User: The target is the membrane-bound inhibitor of C-type lysozyme from Aurantimonadaceae.

Target sequence: MRRLYFRRWTPVRCLSVVGAMLVAIGGTPHAHSETVSLDLDGPVDRQSVAYECRASADAQPTSLSVEYLNMPTNNLAILPVEGSPRLFVSTLSASGAKYVSGEWVWWTKGPRGDLYSERRKESSETTVCRVTR

Starting minibinder: MRDLLRRLRRAIRRLPIRGGRYNRSEVIAAMARLGASDEAWDVFERADDEAAEQPGITWDEFLDLMERLA

Advisor: All structures here are modeled, so every effect on binding is a prediction, not a measurement.

User: Binder A29 in helix 2 rests against target Q47, and E45 in helix 3 against target G110 and P111. Is predicted binding diminished in the A29I/E45K variant?

Advisor: Yes, it is diminished, and no reliable bound arrangement emerges. Isoleucine may crowd a spot that fits alanine, or lysine may be repelled by target K109, but the two effects cannot be separated. The starting design remains the parent sequence.

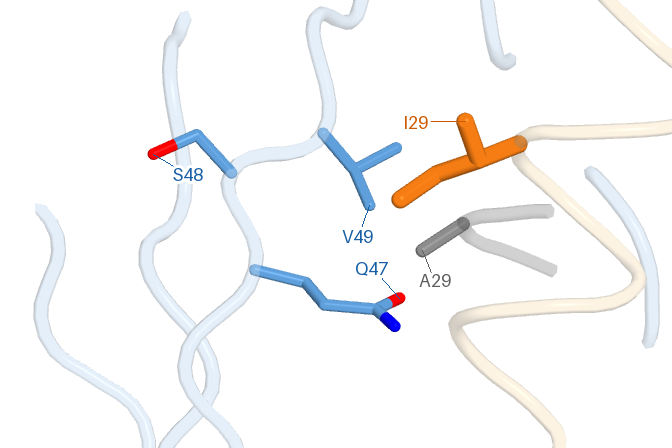
A29I near target Q47, S48 and V49, with the old side chain gray, the new one orange and target residues blue. Only one of the repeated predictions is pictured each time, with dashes for its possible hydrogen bonds; the description keeps to bonds found in a majority of the models.

User: Binder N23, in the loop before helix 2, hydrogen-bonds to target N70. True or false: N23S would boost predicted affinity.

Advisor: True, predicted affinity goes up, and N23S enters the parent sequence. S23 bonds to target D45 instead, and the binder shifts, bringing its S25 and E26 against target Q47. Binder R24 loses its contacts with target G96, and R33 its bond to target Q47. The shorter side chain may let helix 2 settle more favorably.

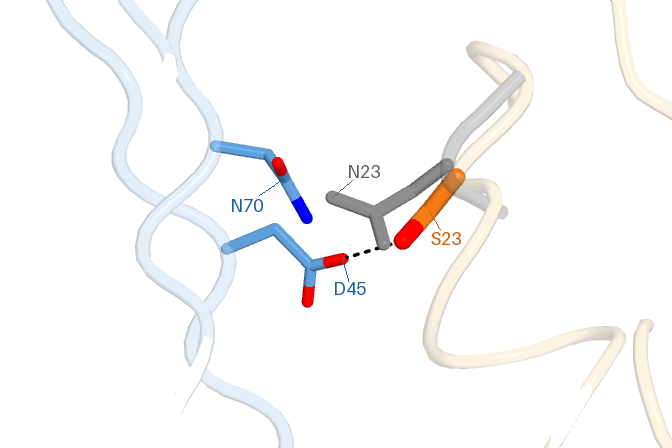
N23S with target D45 and N70, the old binder overlaid on the new pose.

User: Binder S23 now bonds to target D45, while D49 in helix 3 touches target S95 and bonds to the backbone of target G96. Is S23E/D49N predicted to outperform the parent sequence?

Advisor: No, it underperforms badly in the prediction, with no dependable placement on the target. Glutamate probably meets repulsion from target D45, although removing the charge of binder D49 could also contribute.

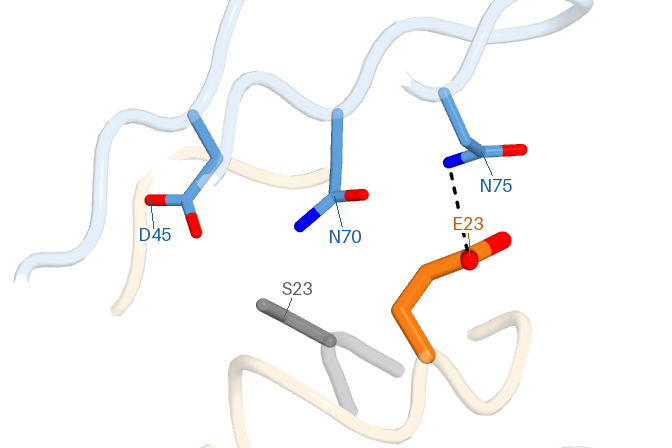
S23E with target D45, N70 and N75.

User: Binder loop residue I17 has no consistent target contact in this parent. Does I17G give better predicted affinity?

Advisor: No, predicted affinity is about equal. G17 only grazes target P43, and the isoleucine side chain seems dispensable in this pose. The change is not carried forward here.

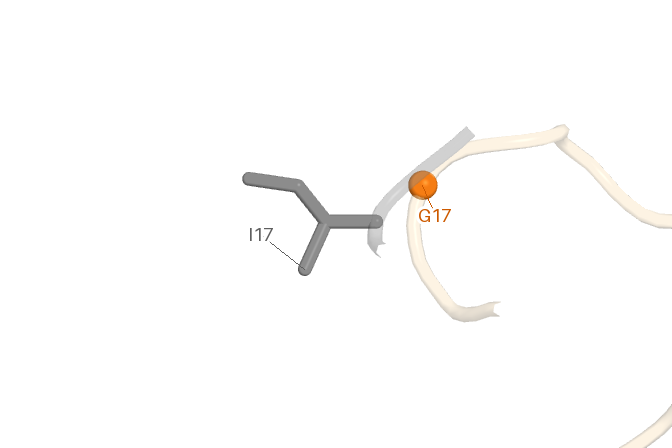
I17G, with no target residue near enough to draw.

User: In helix 3, binder D38 forms a salt bridge with target R130, and F44 lies against target G110. Is D38E/F44M a gain or a loss for binding?

Advisor: Seemingly a loss, as modeled. E38 keeps the salt bridge, but M44 scarcely reaches target G110. Binder R24 regains target G96 and W41 meets target V131, while S25 leaves target Q47. A flat ring may cover the exposed glycine backbone better than methionine does, though the longer acid could share the blame.

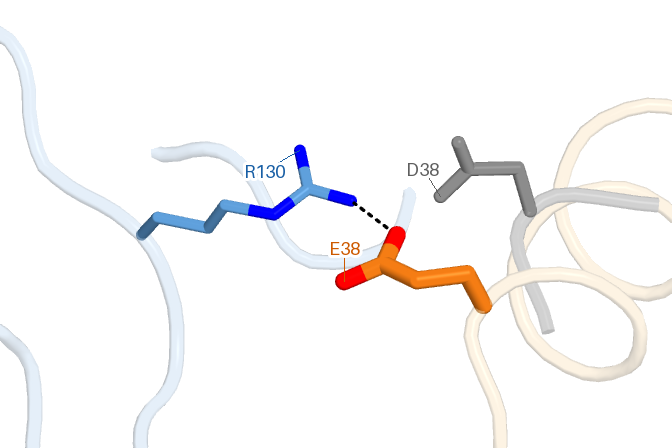
D38E with target R130.

User: In helix 2, binder R24 contacts target A97, and E26 contacts target Q47 and the similarly charged D45. Would R24K/E26I be expected to lose grip?

Advisor: Yes, its predicted grip loosens, and no convincing complex forms. Removing an acid beside target D45 looks helpful on charge alone, but any benefit is apparently outweighed by losing the arginine, adding a branched side chain, or both.

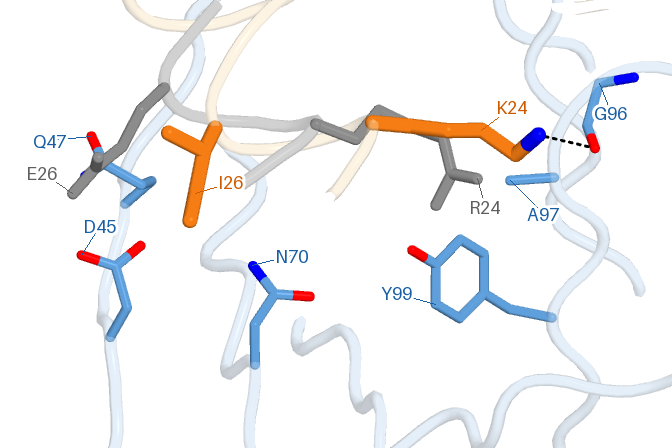
R24K/E26I with target D45, Q47, N70, G96, A97 and Y99.

User: Binder A29 touches target Q47, and D38 pairs with target R130. Is modeled binding diminished with A29N/D38N?

Advisor: Yes, it is diminished, and the binder's placement becomes uncertain. Neutral N38 cannot form a salt bridge, and N29 needs more room than alanine. Crowding would also fit the A29I result, but neither variant isolates position 29.

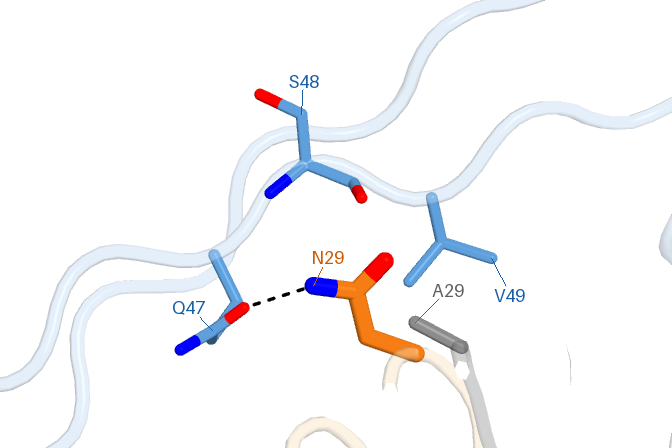
A29N with target Q47, S48 and V49.

User: In the binder's loop, R18 brushes target P43 and D45, and R21 brushes target P72. True or false: R18Y/R21F would raise computed affinity.

Advisor: False; computed affinity goes down. Neither ring finds a steady partner. The binder shifts, setting its P16 against target P43 and D45 and its I17 against P43, while its S25 and E26 leave target Q47. The arginines may supply useful attraction near target D45 even with little direct contact.

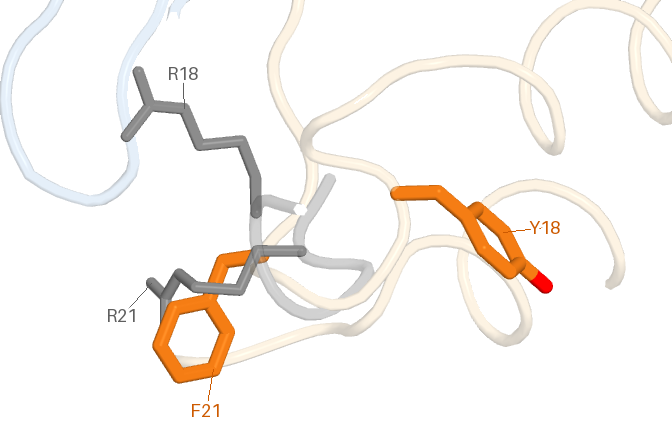
R18Y/R21F, the old binder overlaid on the new pose, with no target residue close enough to show.

User: Binder R24 lies against target A97. Does R24K alone outperform the parent sequence at binding?

Advisor: No, it is predicted to underperform, with no well-defined pose. Lysine keeps the positive charge, so arginine's reach or its flat, hydrogen-bonding tip probably matters. This change could be enough to explain R24K/E26I, leaving the effect of E26I unknown.

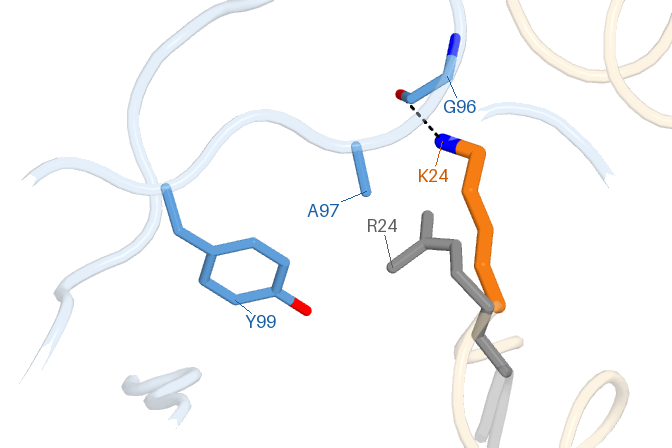
R24K with target G96, A97 and Y99.

User: Binder E26 sits against target D45 and Q47, and F44 against target G110. Does E26K/F44H give better predicted affinity than the parent sequence?

Advisor: No, predicted affinity is poorer, and the binder has no trustworthy placement. Lysine could in principle attract target D45, but it may fit badly, or the smaller, more polar histidine may be a poor substitute over target G110.

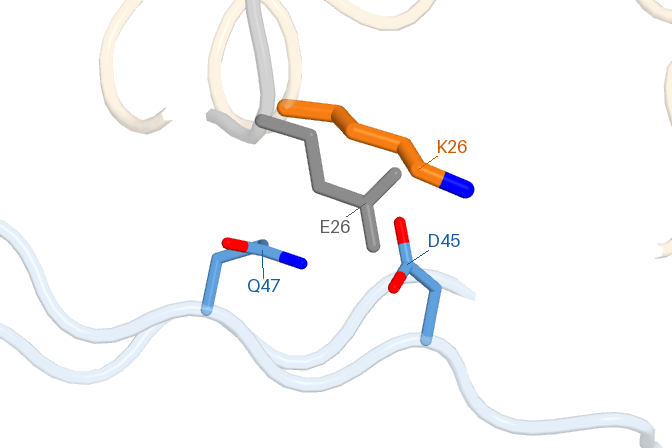
E26K with target D45 and Q47.

User: Binder D49 contacts target S95 and hydrogen-bonds to the backbone of target G96. Is D49P a gain or a loss?

Advisor: A large predicted loss, with no credible bound pose. Proline removes the hydrogen-bonding carboxylate and probably distorts helix 3. The variant containing D49N also fares very poorly, which is consistent with aspartate itself being valuable.

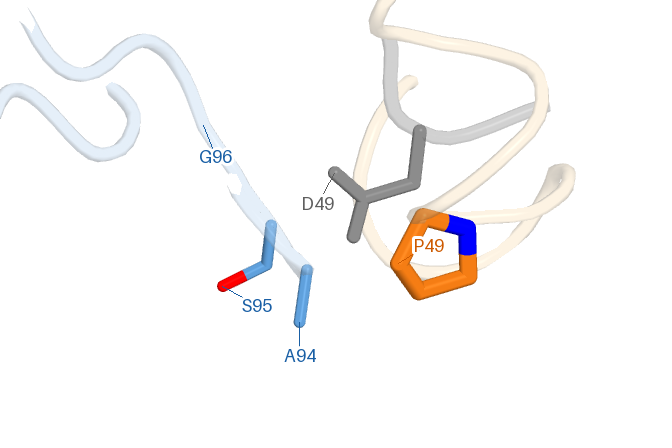
D49P overlaid on the earlier design's pose, with target A94, S95 and G96.

User: Binder W59 in helix 4 makes no lasting target contact. Would W59Y lose grip on the target?

Advisor: No, its predicted grip tightens, and W59Y joins N23S in the parent sequence. Y59 makes no lasting target contact either, so the contacts do not explain the gain.

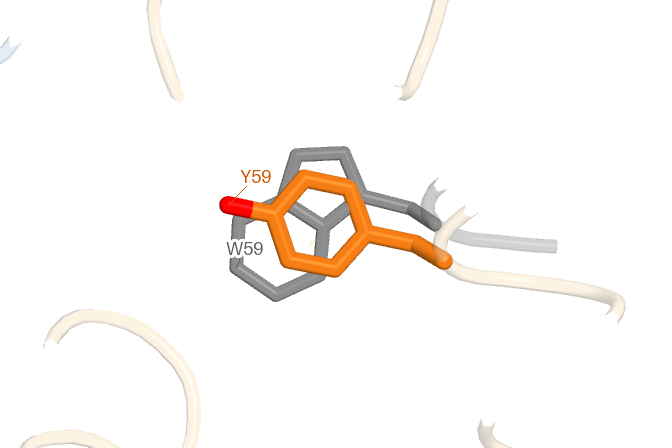
W59Y, with no target residue within drawing range.

User: In this parent, binder E26 rests on target Q47. Is predicted binding diminished with E26P?

Advisor: Yes, greatly diminished. P26 contacts target N70 instead. Binder I17, S23 and R24 pick up target P43, N75 and G96 respectively, but binder S25 leaves target Q47, and D49 loses target S95 and G96. In this sequence, proline seems to rearrange the interface at the expense of the D49 anchor.

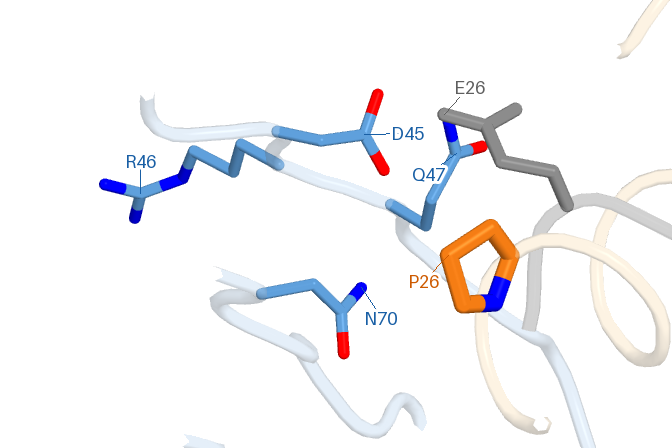
E26P with target D45, R46, Q47 and N70.

User: Neither L15 nor I17 in the binder's loop holds a steady target contact. True or false: L15D/I17G would boost modeled affinity.

Advisor: True, modeled affinity goes up, and both changes enter the parent sequence. D15 has no stable partner, G17 skims target P43, and binder E26 leaves target Q47, so the contacts offer no clear explanation. The neutral result for I17G in an earlier parent points toward L15D or the combination, perhaps acting through loop shape.

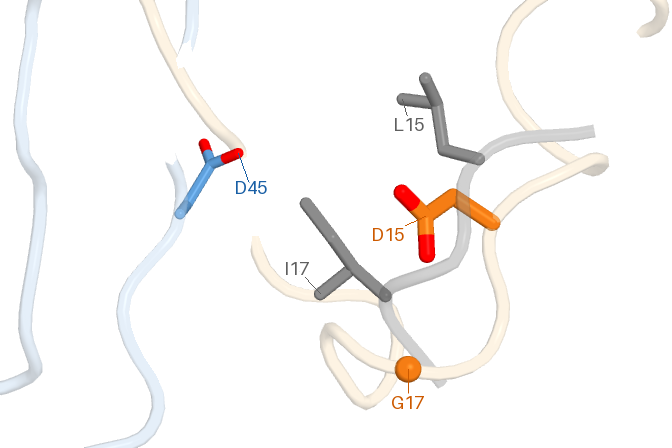
L15D/I17G with target D45.

User: Binder R18 now lies against target D45 and forms a salt bridge with it, while A32 in helix 2 contacts target V131. Does R18F/A32V outperform the parent sequence?

Advisor: No, it is predicted to underperform by a wide margin. F18 touches target D45 without pairing with its charge, and V32 only grazes target V131 and T132. Binder S23 switches from target D45 to N70, and D38 from target R130 to R133. Binder E26 regains target Q47, while W41 loses target G110. Both the lost charge and the added bulk at 32 are plausible causes.

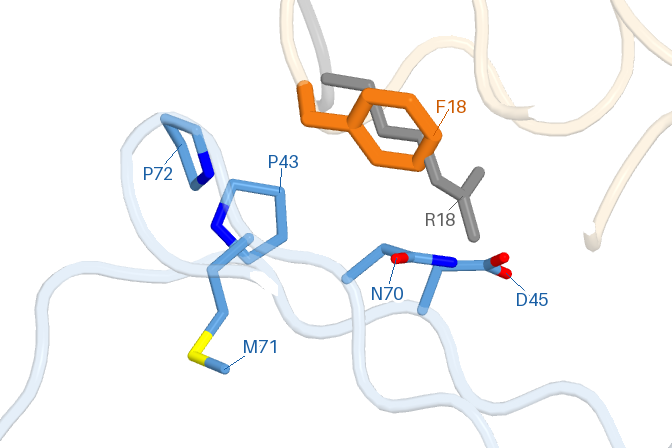
R18F with target P43, D45, N70, M71 and P72, the old binder overlaid on the new pose.

User: Binder E26 sits near the like charge of target D45, and E45 lies against target K109 and G110. Does E26P/E45V give better predicted affinity than the parent sequence?

Advisor: Yes, predicted affinity is better, and both changes are kept. P26 rests on target Q47, while V45 only brushes target K109 and G110. Binder R18 gains hydrogen bonds to target Q47 and the R46 backbone, and R21 settles against target P72, although S23 loses its bond to target D45.

Proline is often tolerated in a helix's first turn, and here it removes an acid near target D45. Unlike with E26P alone, binder D49 keeps its contacts. The difference may come from E45V, the L15D/I17G loop, or both.

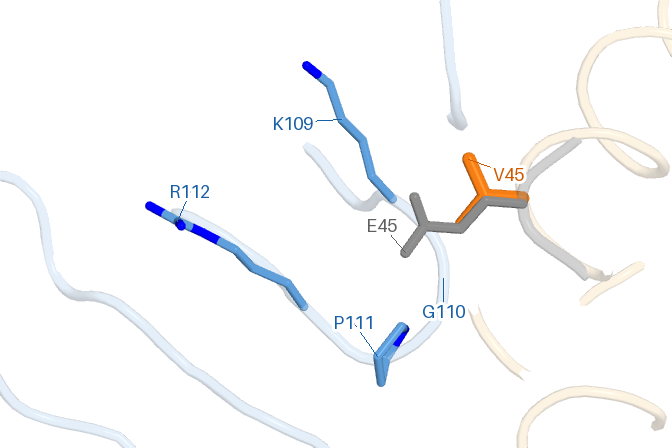
E45V with target K109, G110, P111 and R112.

User: Which design is best overall?

Advisor: The one carrying L15D/I17G/N23S/E26P/E45V/W59Y. Its predicted binding is far better than that of the starting design, and its interface is modeled with confidence.

Final sequence: MRDLLRRLRRAIRRDPGRGGRYSRSPVIAAMARLGASDEAWDVFVRADDEAAEQPGITYDEFLDLMERLA

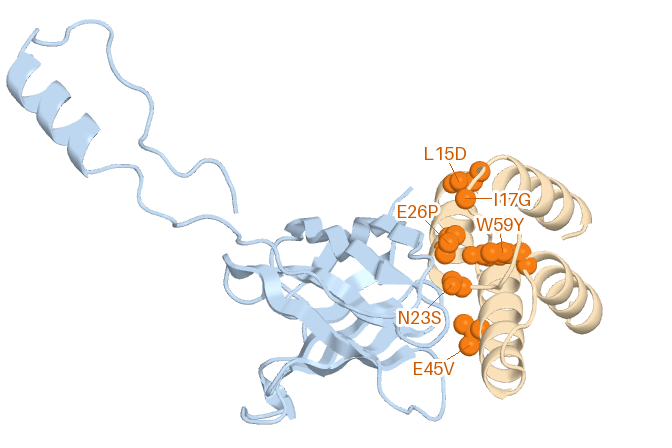
The whole final complex, with the target pale blue, the binder pale orange and side chains that differ from the start as orange spheres.

User: What does this target want from a binder?

Advisor: In the binder's loop, the predictions favor arginine at 18 to engage target D45, R46 and Q47, arginine at 21 against target M71 and P72, and a small serine at 23. In helix 2, they favor arginine over lysine at 24, beside target A97. The best design also keeps S25 bonded to target N70, and alanines at 29 and 32 against target Q47 and V131.

In helix 3, they favor aspartate at 38 for target R130, aromatic W41 and F44 over the target loop around G110, and aspartate at 49 for target S95 and G96. Support for binder S25 and W41 comes from contacts alone, and several other preferences rest on paired changes. Tyrosine at 59 and the D15/G17 pair are favored despite little or no target contact.

The predictions argue against lysine at binder position 24 and proline at 49, and less directly against aromatics replacing the loop arginines, an acid at 23, extra bulk at 29 or 32, and replacing F44. They favor proline at 26 only alongside V45 and the altered loop, where the D49 contacts survive.